Designing a minibinder against a ricin B lectin domain-containing protein

The starting design is a helical minibinder of 81 residues, and its target is a ricin B lectin domain-containing protein from Thermomonosporaceae. All structures and binding effects here are computed predictions, not laboratory measurements.

Target sequence: MTLSRSARRAAALALATGTALTLAPLTAAHADGPAAIAAASRKTSVNKTANGTNAKGWIGWHDGWTSDKAEWNLTIRDTQAGRWCAQARIIIDRPGNDIEYTSKKVCGKNKTYTWKHTSGGVAFLRGVKVHLCKNLPVSNSYQSCTRVQYIKNPYYEY

Starting design: MTTEELIAELKAIAKKYEGSPDAAAAAELIALIRRIILKLERGDGPPPTDADREEMIAKMKEVAEQNGLPFDEEEIRRRIR

Structure prediction before any mutation:
């Protein structure tokens, strides 16, 4: 379900029916149950491979009055046999210091991990950098990372 | 108040901080206010509700306090009610 911020705001004016367990009045478009949470919008597909790591899925956005969020649903796959693990990083591009999110490691050819995350609010979220890395199973060091995609926040119009 | 009036008030607030002797400390707050103005100028949806305006005030207050800036919450609320 994807609702614009304006449509979500209008629905939320009724205090979103109060509780998560209520069976609020249902309609044919009943994605507006109690305390409906807006889905990420304006999703960009991701399907990139580098450093023995494939990431496939999407990155989308939440538009707010004072801040935006990035949300992603990425399946991370180790594409190679050997001692290296697959790993992905999502880097929030903003003025000042970037904010980094790192996936868990995926170790074993064709093993996968589905990484679902929503960032915190960022007032000036320019976009996100998608990095694909290889790393050792028990190391905190990154052996090699490549930026495979940059996705501009479509709500960033400064 | 109309959306145009709200935009005008927010511009005036930003300009007041731009003229302050601590403009570097105000940069984050000014940028936040300008973000809100840009979203209002786009006009993609219904006007901000009372709750939306309180969110704007709360965030402006938070940013002002984090940067050591004066923030008269009641005056700001009166201006953008």
């Amino acid at each position: 379900m994807t609702l614009s911020r304006s449509a979500r705001r209008a629905a939320a004016l009724a205090l979103a029916t109060g509780t998560a367990l209520t069976l609020a009045p249902l309609t044919a478009a009943h994605a507006d149950g109690p305390a409906a949470i807006a889905a990420a919008s304006r999703k960009t597909s991701v399907n990139k491979t580098a450093n023995g790591t494939n990431a496939k899925g999407w990155i989308g956005w939440h538009d707010g009055w004072t801040s935006d969020k990035a949300e992603w649903n990425l399946t991370i796959r180790d594409t190679q046999a050997g001692r290296w693990c697959a790993q992905a990083r999502i880097i929030i591009d903003r003025p000042g210091n970037d904010i980094e999110y790192t996936s868990k490691k995926v170790c074993g050819k064709n093993k996968t991990y589905t990484w679902k995350h929503t960032s915190g609010g960022v007032a000036f979220l320019r976009g996100v950098k998608v990095h694909l890395c290889k790393n050792l199973p028990v190391s905190n060091s990154y052996q090699s990372c490549t930026r495979v995609q940059y996705i501009k926040n479509p709500y960033y119009e400064y | 108040m109309t959306t145009e009036e709200l935009i005008a008030e927010l511009k005036a607030i930003a300009k007041k901080y731009e003229g302050s002797p601590d403009a570097a400390a105000a940069a984050e707050l000014i940028a936040l206010i300008r973000r809100i103005i840009l979203k209002l100028e786009r006009g993609d949806g219904p006007p901000p509700t009372d709750a939306d305006r309180e969110e704007m005030i709360a965030k402006m207050k938070e940013v002002a306090e984090q940067n050591g800036l004066p923030f008269d919450e009641e005056e700001i609320r009166r201006r953008i009610r």

The binder sets helices 2 and 3 against the target loop running from Gly64 to Ser67. Binder residues Lys39, Leu40, Pro48, Asp52 and Met56 surround target Trp65, while binder Leu32, Glu55 and Lys59 meet target Thr66. Binder Arg35 hydrogen-bonds to the loop's backbone and forms a salt bridge with target Asp68. Further salt bridges join binder Lys39 and Arg42 to target Asp63 and Glu157, respectively.

Every edit is in the binder. Each mutant is made from, and compared with, the parent sequence, meaning the best design so far.

1. Problem: Categorise E55P as affinity-enhancing, affinity-reducing or affinity-neutral. Solution: It is predicted to be affinity-reducing. Glu55, in helix 3, hydrogen-bonds to target Thr66 and rests against it, whereas proline only grazes it. The binder shifts, and its Asp52 loses a hydrogen bond to target Trp65. Proline may also distort the helix. The edit is dropped.

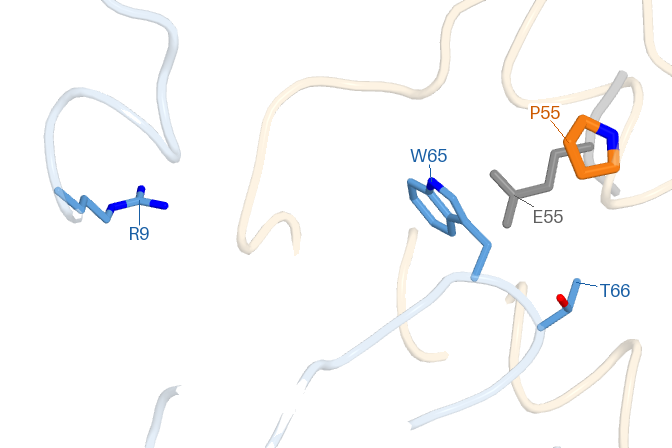
E55P near target Trp65 and Thr66, with the old side chain gray, the new one orange and target residues blue. Here and below, any dashes link polar atoms that lie close in one sampled model; some don't hold up in repeat predictions, and the text doesn't count them.

2. Problem: Does A31V/R35I/K59H favour binding or disfavour it? Solution: It strongly disfavours predicted binding, and no reliable bound arrangement emerges. In the parent sequence, Ala31 touches target Phe124 and Lys59 touches target Thr66. Isoleucine cannot reproduce the hydrogen bonds or salt bridge of binder Arg35, a plausible cause, although the three edits are not separated. None is kept.

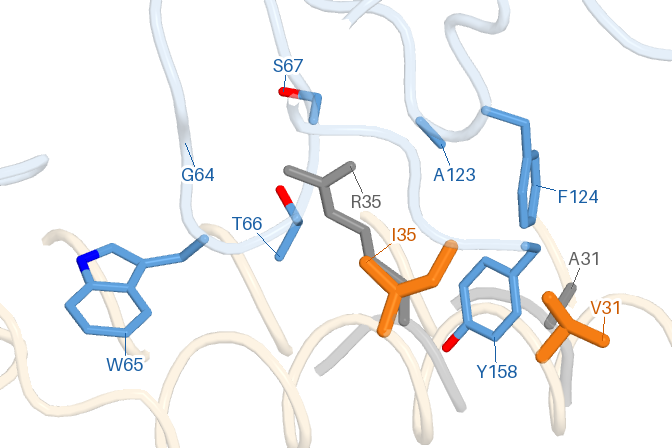
R35I and A31V beside target Gly64 to Ser67, Phe124 and Tyr158.

3. Problem: True or false: with R35G/L38A/L40R, the binder is expected to bind less well than the parent sequence. Solution: True, by a wide margin. The mutant cannot be placed on the target with confidence. These helix 2 edits remove the Arg35 side chain and the leucines that lie against target Tyr158 and Trp65, so both polar and hydrophobic contacts probably suffer. The parent sequence stands.

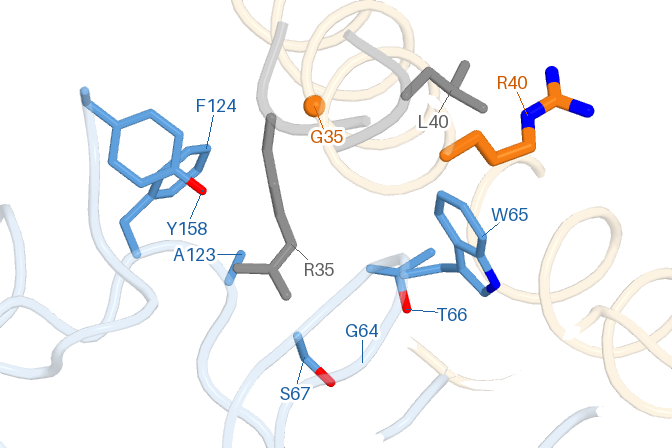
R35G and L40R laid onto the parent sequence's pose, near target Trp65, Thr66 and Tyr158.

4. Problem: Suppose P48L/D50A/K59Q is introduced. What happens to binding? Solution: Predicted binding stays about the same. Leu48 takes over proline's contact with target Trp65, Gln59 still meets target Thr66, and binder position 50 has no lasting contact either way. As the binder shifts, its Arg35 gains a salt bridge to target Asp63 but loses a hydrogen bond to the target's Trp65 backbone. Such exchanges may cancel out. The edits are not retained.

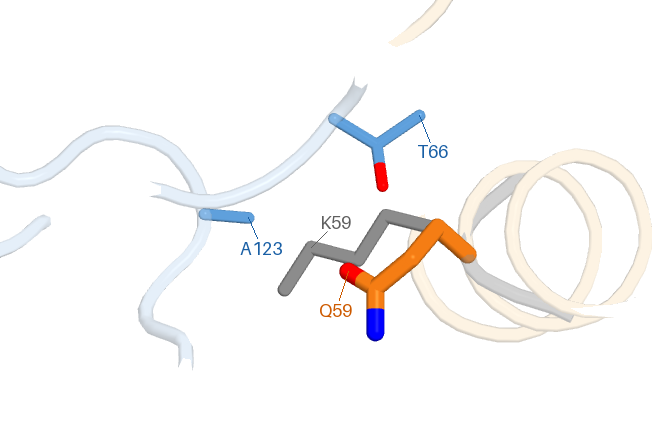
K59Q near target Thr66 and Ala123, with the old binder laid onto the new pose.

5. Problem: Summarise the binding consequence of I36Y. Solution: Binding is predicted to be reduced. Ile36, in helix 2, only brushes target Trp65 and Thr66, and tyrosine presses against both. However, the binder moves, and its Leu32 and Arg35 no longer pack against target Thr66. The larger ring may win its contacts by displacing its neighbours. Isoleucine stays.

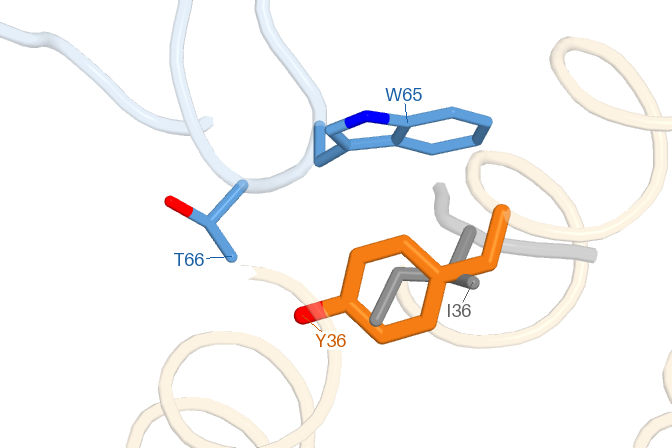
I36Y beside target Trp65 and Thr66.

6. Problem: Would E55Q tighten or loosen the grip on the target? Solution: Likely neither, according to the prediction. Gln55 gives up the hydrogen bond to target Thr66, while a shift brings binder Leu38 against target Glu157. That hydrogen bond therefore seems dispensable, which suggests that E55P suffers from something particular to proline, such as helix strain. The parent sequence is unchanged.

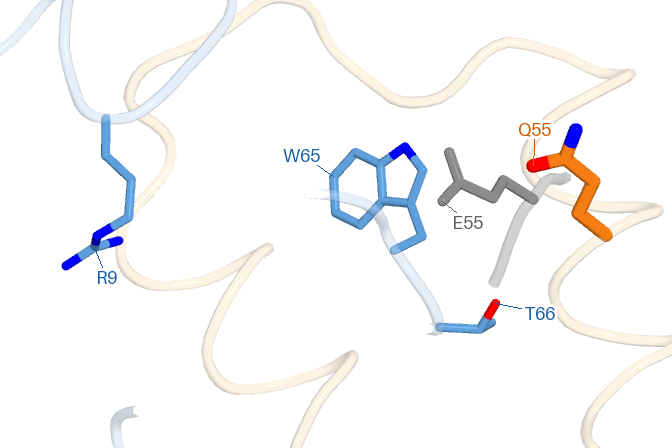
E55Q near target Arg9, Trp65 and Thr66.

7. Problem: Is R35P/M56I/K59I affinity-enhancing, affinity-reducing or affinity-neutral? Solution: It is computed to be sharply affinity-reducing, with no trustworthy complex to inspect. Proline removes Arg35's polar network and may bend helix 2. The isoleucines replace flexible helix 3 side chains that touch target Trp65 and Thr66, so they could contribute too. All three edits are discarded.

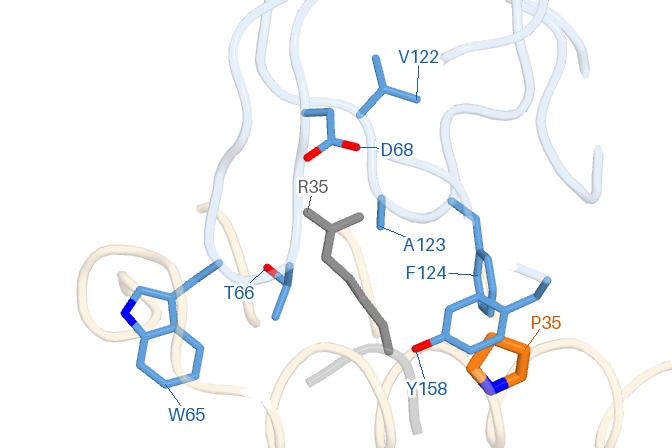
R35P among target Trp65, Thr66, Asp68, Phe124 and Tyr158.

8. Problem: Is binding favoured or disfavoured by R35A/P48M/M56L? Solution: It is heavily disfavoured in the prediction, and the binder's placement becomes uncertain. Binder positions 48 and 56, which flank target Trp65 in the parent sequence, remain hydrophobic. Trading the long, charged Arg35 for alanine is more drastic and is the likelier cause. Nothing carries forward.

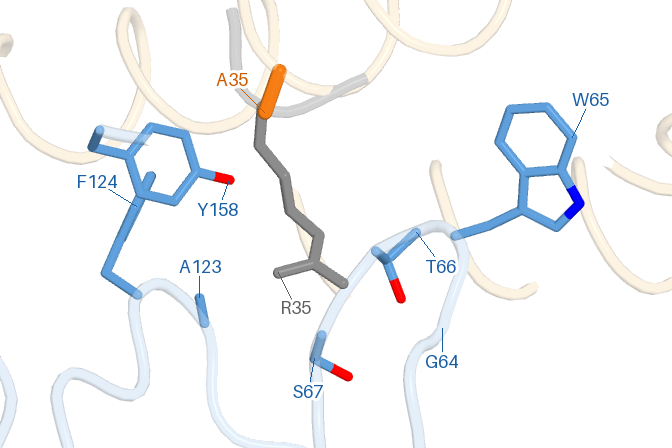
R35A beside target Gly64 to Ser67, Ala123 and Tyr158.

9. Problem: True or false: with G45F, the binder no longer matches the parent sequence in predicted binding. Solution: False; it is predicted to bind better. Gly45, in the loop between helices 2 and 3, has no stable contact, whereas phenylalanine lies across target Asp63, Gly64 and Trp65. The binder shifts, bringing its Asp44 near the like-charged target Asp63, but the added packing apparently outweighs any repulsion. G45F joins the parent sequence.

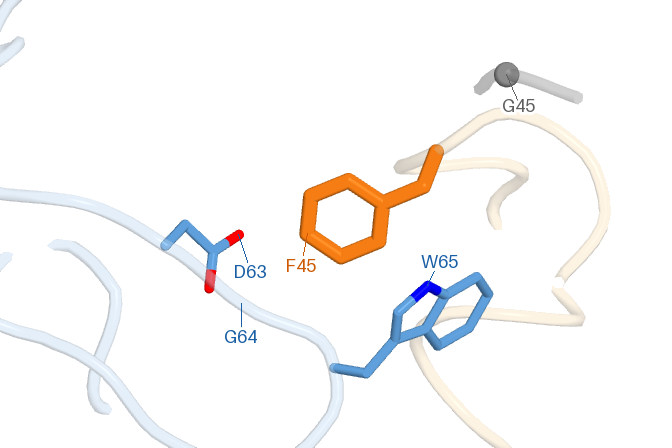
G45F beside target Asp63, Gly64 and Trp65, with the old binder laid onto the new pose.

10. Problem: What happens to binding if D50E is introduced? Solution: Modelled binding roughly stays put. This helix 3 edit lengthens the side chain and preserves its charge, and neither residue engages the target consistently, which probably explains the lack of effect. The edit is not adopted here.

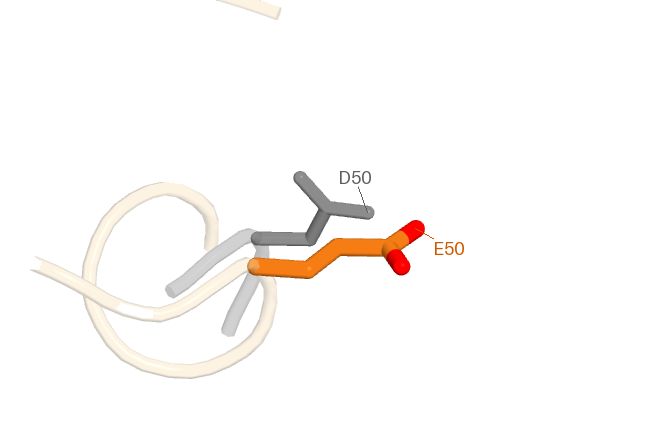
D50E, with no target residue close enough to be drawn.

11. Problem: Sum up what A31S/R35E/L38I does to binding. Solution: Greatly reduced binding is predicted, with no dependable placement. In the parent sequence, Ala31 meets target Phe124, Leu38 skims target Glu157 and Tyr158, and Arg35 now pairs with both target Asp63 and Asp68. Glutamate at binder position 35 would probably be repelled by those acids, although its effect is not isolated. The mutant is set aside.

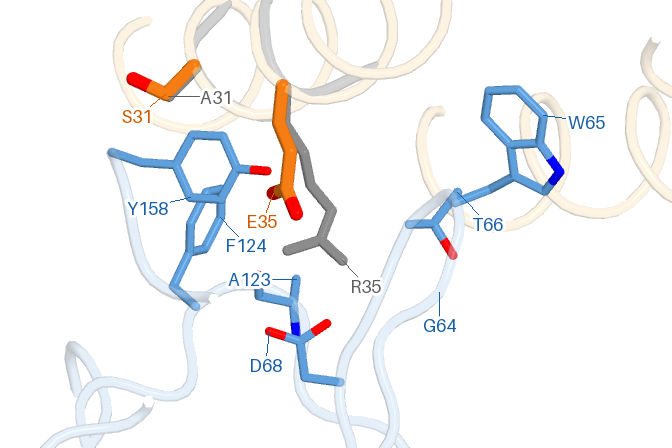
R35E and A31S laid onto the parent sequence's pose, near target Asp68, Phe124 and Tyr158.

12. Problem: Would E28W/N67Y/R81M tighten or loosen the binder's hold? Solution: It is expected to tighten it. Glu28, in helix 2, touches target Phe124, while tryptophan spans both Phe124 and target Pro95. Binder Tyr67, in helix 3, just reaches target Pro95, and the terminal position 81 makes no regular contact before or after. A broad ring on this hydrophobic patch is a plausible explanation, but the gain belongs to the set. All three edits enter the parent sequence.

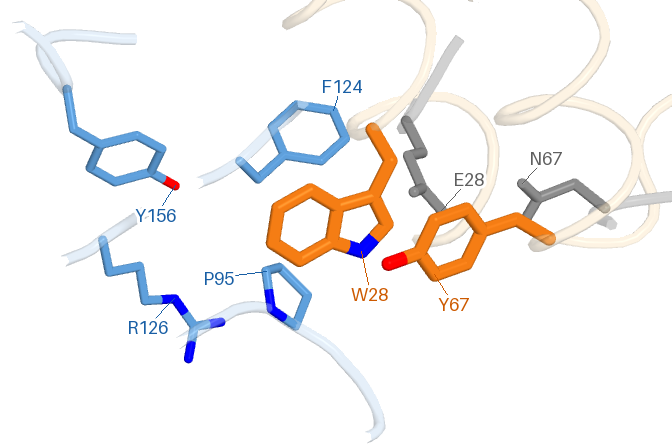
E28W and N67Y near target Pro95, Phe124, Arg126 and Tyr156.

13. Problem: Classify L38R/F45K/D52S as enhancing, reducing or neutral for affinity. Solution: It is about neutral in the prediction. Arg38 swaps leucine's packing for a salt bridge and a backbone hydrogen bond with target Glu157. Lys45 makes the same kinds of bond with target Asp63 and still covers target Gly64 and Trp65. However, Ser52 loses aspartate's hydrogen bond to target Trp65, and binder Arg35 and Glu55 lose their bonds to target Asp63 and Thr66, respectively. Gains and losses seem to balance, and the parent sequence stands.

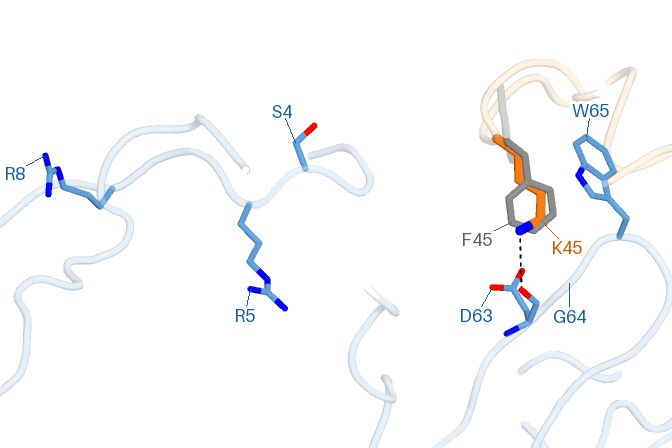
F45K beside target Asp63, Gly64 and Trp65.

14. Problem: Does W28P/L32P/F45P work for binding or against it? Solution: It is predicted to work strongly against it. Pro28 loses target Pro95 and scarcely reaches target Phe124, Pro32 meets that phenylalanine instead of target Thr66, and Pro45 keeps only target Trp65. Binder Arg35 also loses its hydrogen bond to the Trp65 backbone. Removing two aromatic rings while putting two prolines into helix 2 probably harms both packing and shape. The edits are rejected.

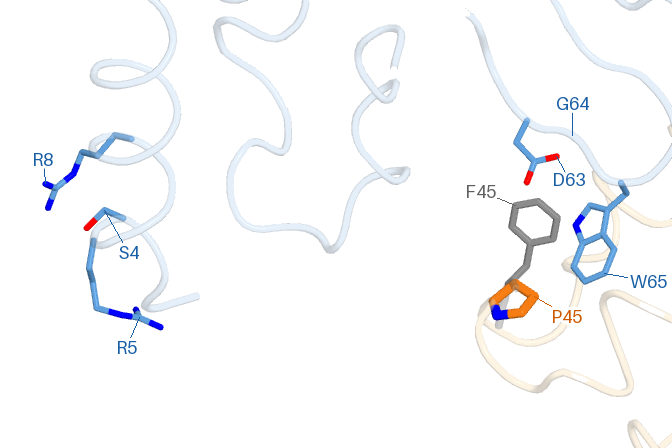
F45P near target Asp63, Gly64 and Trp65.

15. Problem: True or false: A31F/R42K/F45M leaves predicted binding weaker than that of the parent sequence. Solution: True, it is predicted to be far weaker. The binder shifts, and its Phe31 makes fuller contact with target Phe124 and Tyr158 than alanine does. Yet Lys42 fails to keep arginine's salt bridge to target Glu157, and Met45 loses contact with target Asp63. Those losses, or crowding by the new ring, could be responsible. No edit is kept.

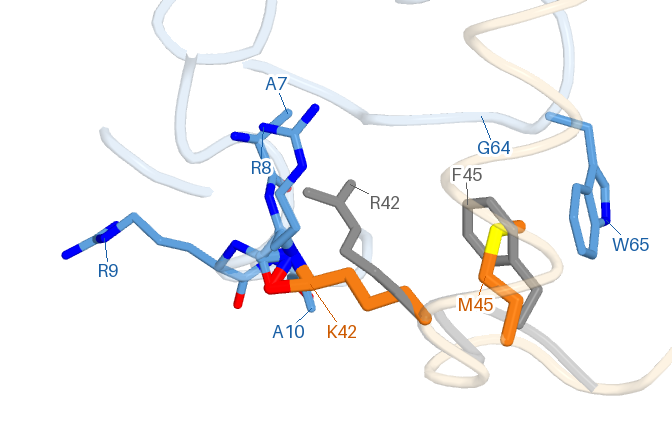
F45M and R42K with target Arg8, Arg9, Gly64 and Trp65, the old binder laid onto the new pose.

16. Problem: Suppose L38R/D50E/Q66E is introduced. How does binding respond? Solution: Predicted binding increases. Arg38 replaces leucine's packing against target Glu157 and Tyr158 with a salt bridge to Glu157. In helix 3, Gln66 only grazes target Pro95, whereas Glu66 pairs with target Arg94. Binder Lys59 also gains a hydrogen bond to the backbone of target Gly121. Glu50 still lacks a steady partner and makes little difference alone in mutant 10, so the new charge pairs are the likely source, though neither is isolated. All three edits are kept.

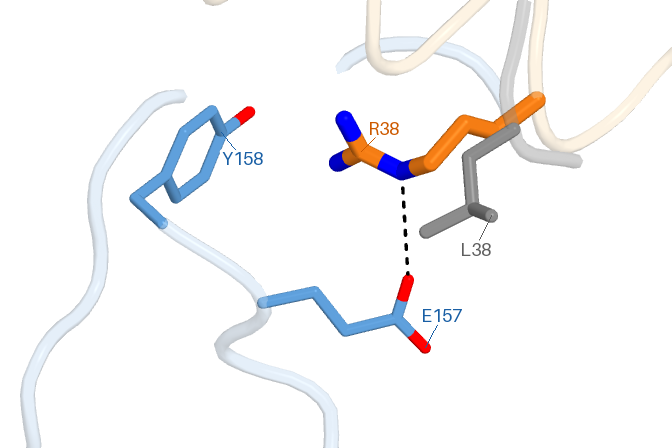
L38R beside target Glu157 and Tyr158.

The best design overall is mutant 16, which carries E28W/L38R/G45F/D50E/Q66E/N67Y/R81M. It is predicted to bind far better than the starting design, and its interface is modelled with confidence.

Final design: MTTEELIAELKAIAKKYEGSPDAAAAAWLIALIRRIIRKLERGDFPPPTEADREEMIAKMKEVAEEYGLPFDEEEIRRRIM

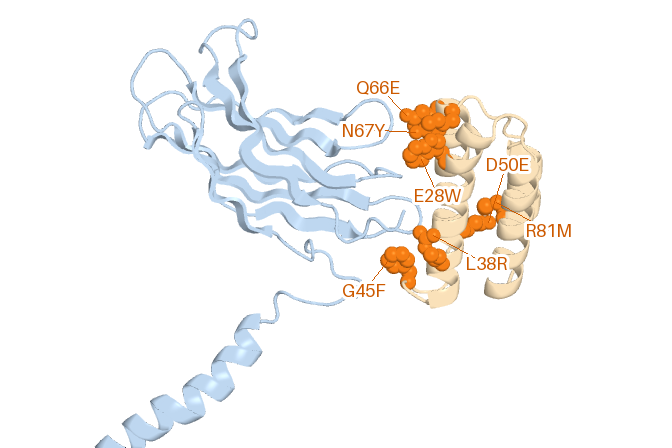
The whole final complex, with the target pale blue, the binder pale orange and side chains that differ from the start as orange spheres.

The predictions favour a binder centred on Arg35, which pairs with target Asp63 and Asp68 and hydrogen-bonds to the backbone of the loop between them. Every mutant that replaces it fares far worse, although each carries other edits too. Around it, binder Leu32, Ile36, Leu40, Pro48 and Met56 supply nonpolar packing for target Trp65 and Thr66, and binder Asp52 hydrogen-bonds to that tryptophan.

At binder position 45, the predictions favour a side chain that covers target Asp63 to Trp65. Phenylalanine there is the only edit to help on its own, though lysine is tolerated in one combination. Gains from combined edits support tryptophan at binder position 28, against target Pro95 and Phe124, along with Arg38 facing target Glu157 and Glu66 facing target Arg94. Binder Lys39 and Arg42 complete the charge matching with target Asp63 and Glu157.

Binder position 50 appears tolerant, and position 55 accepts glutamine. The predictions argue against replacing Arg35, placing proline in the interface helices or enlarging Ile36 to tyrosine, and, less certainly, against a bulky residue at position 31 or the loss of Arg42's salt bridge.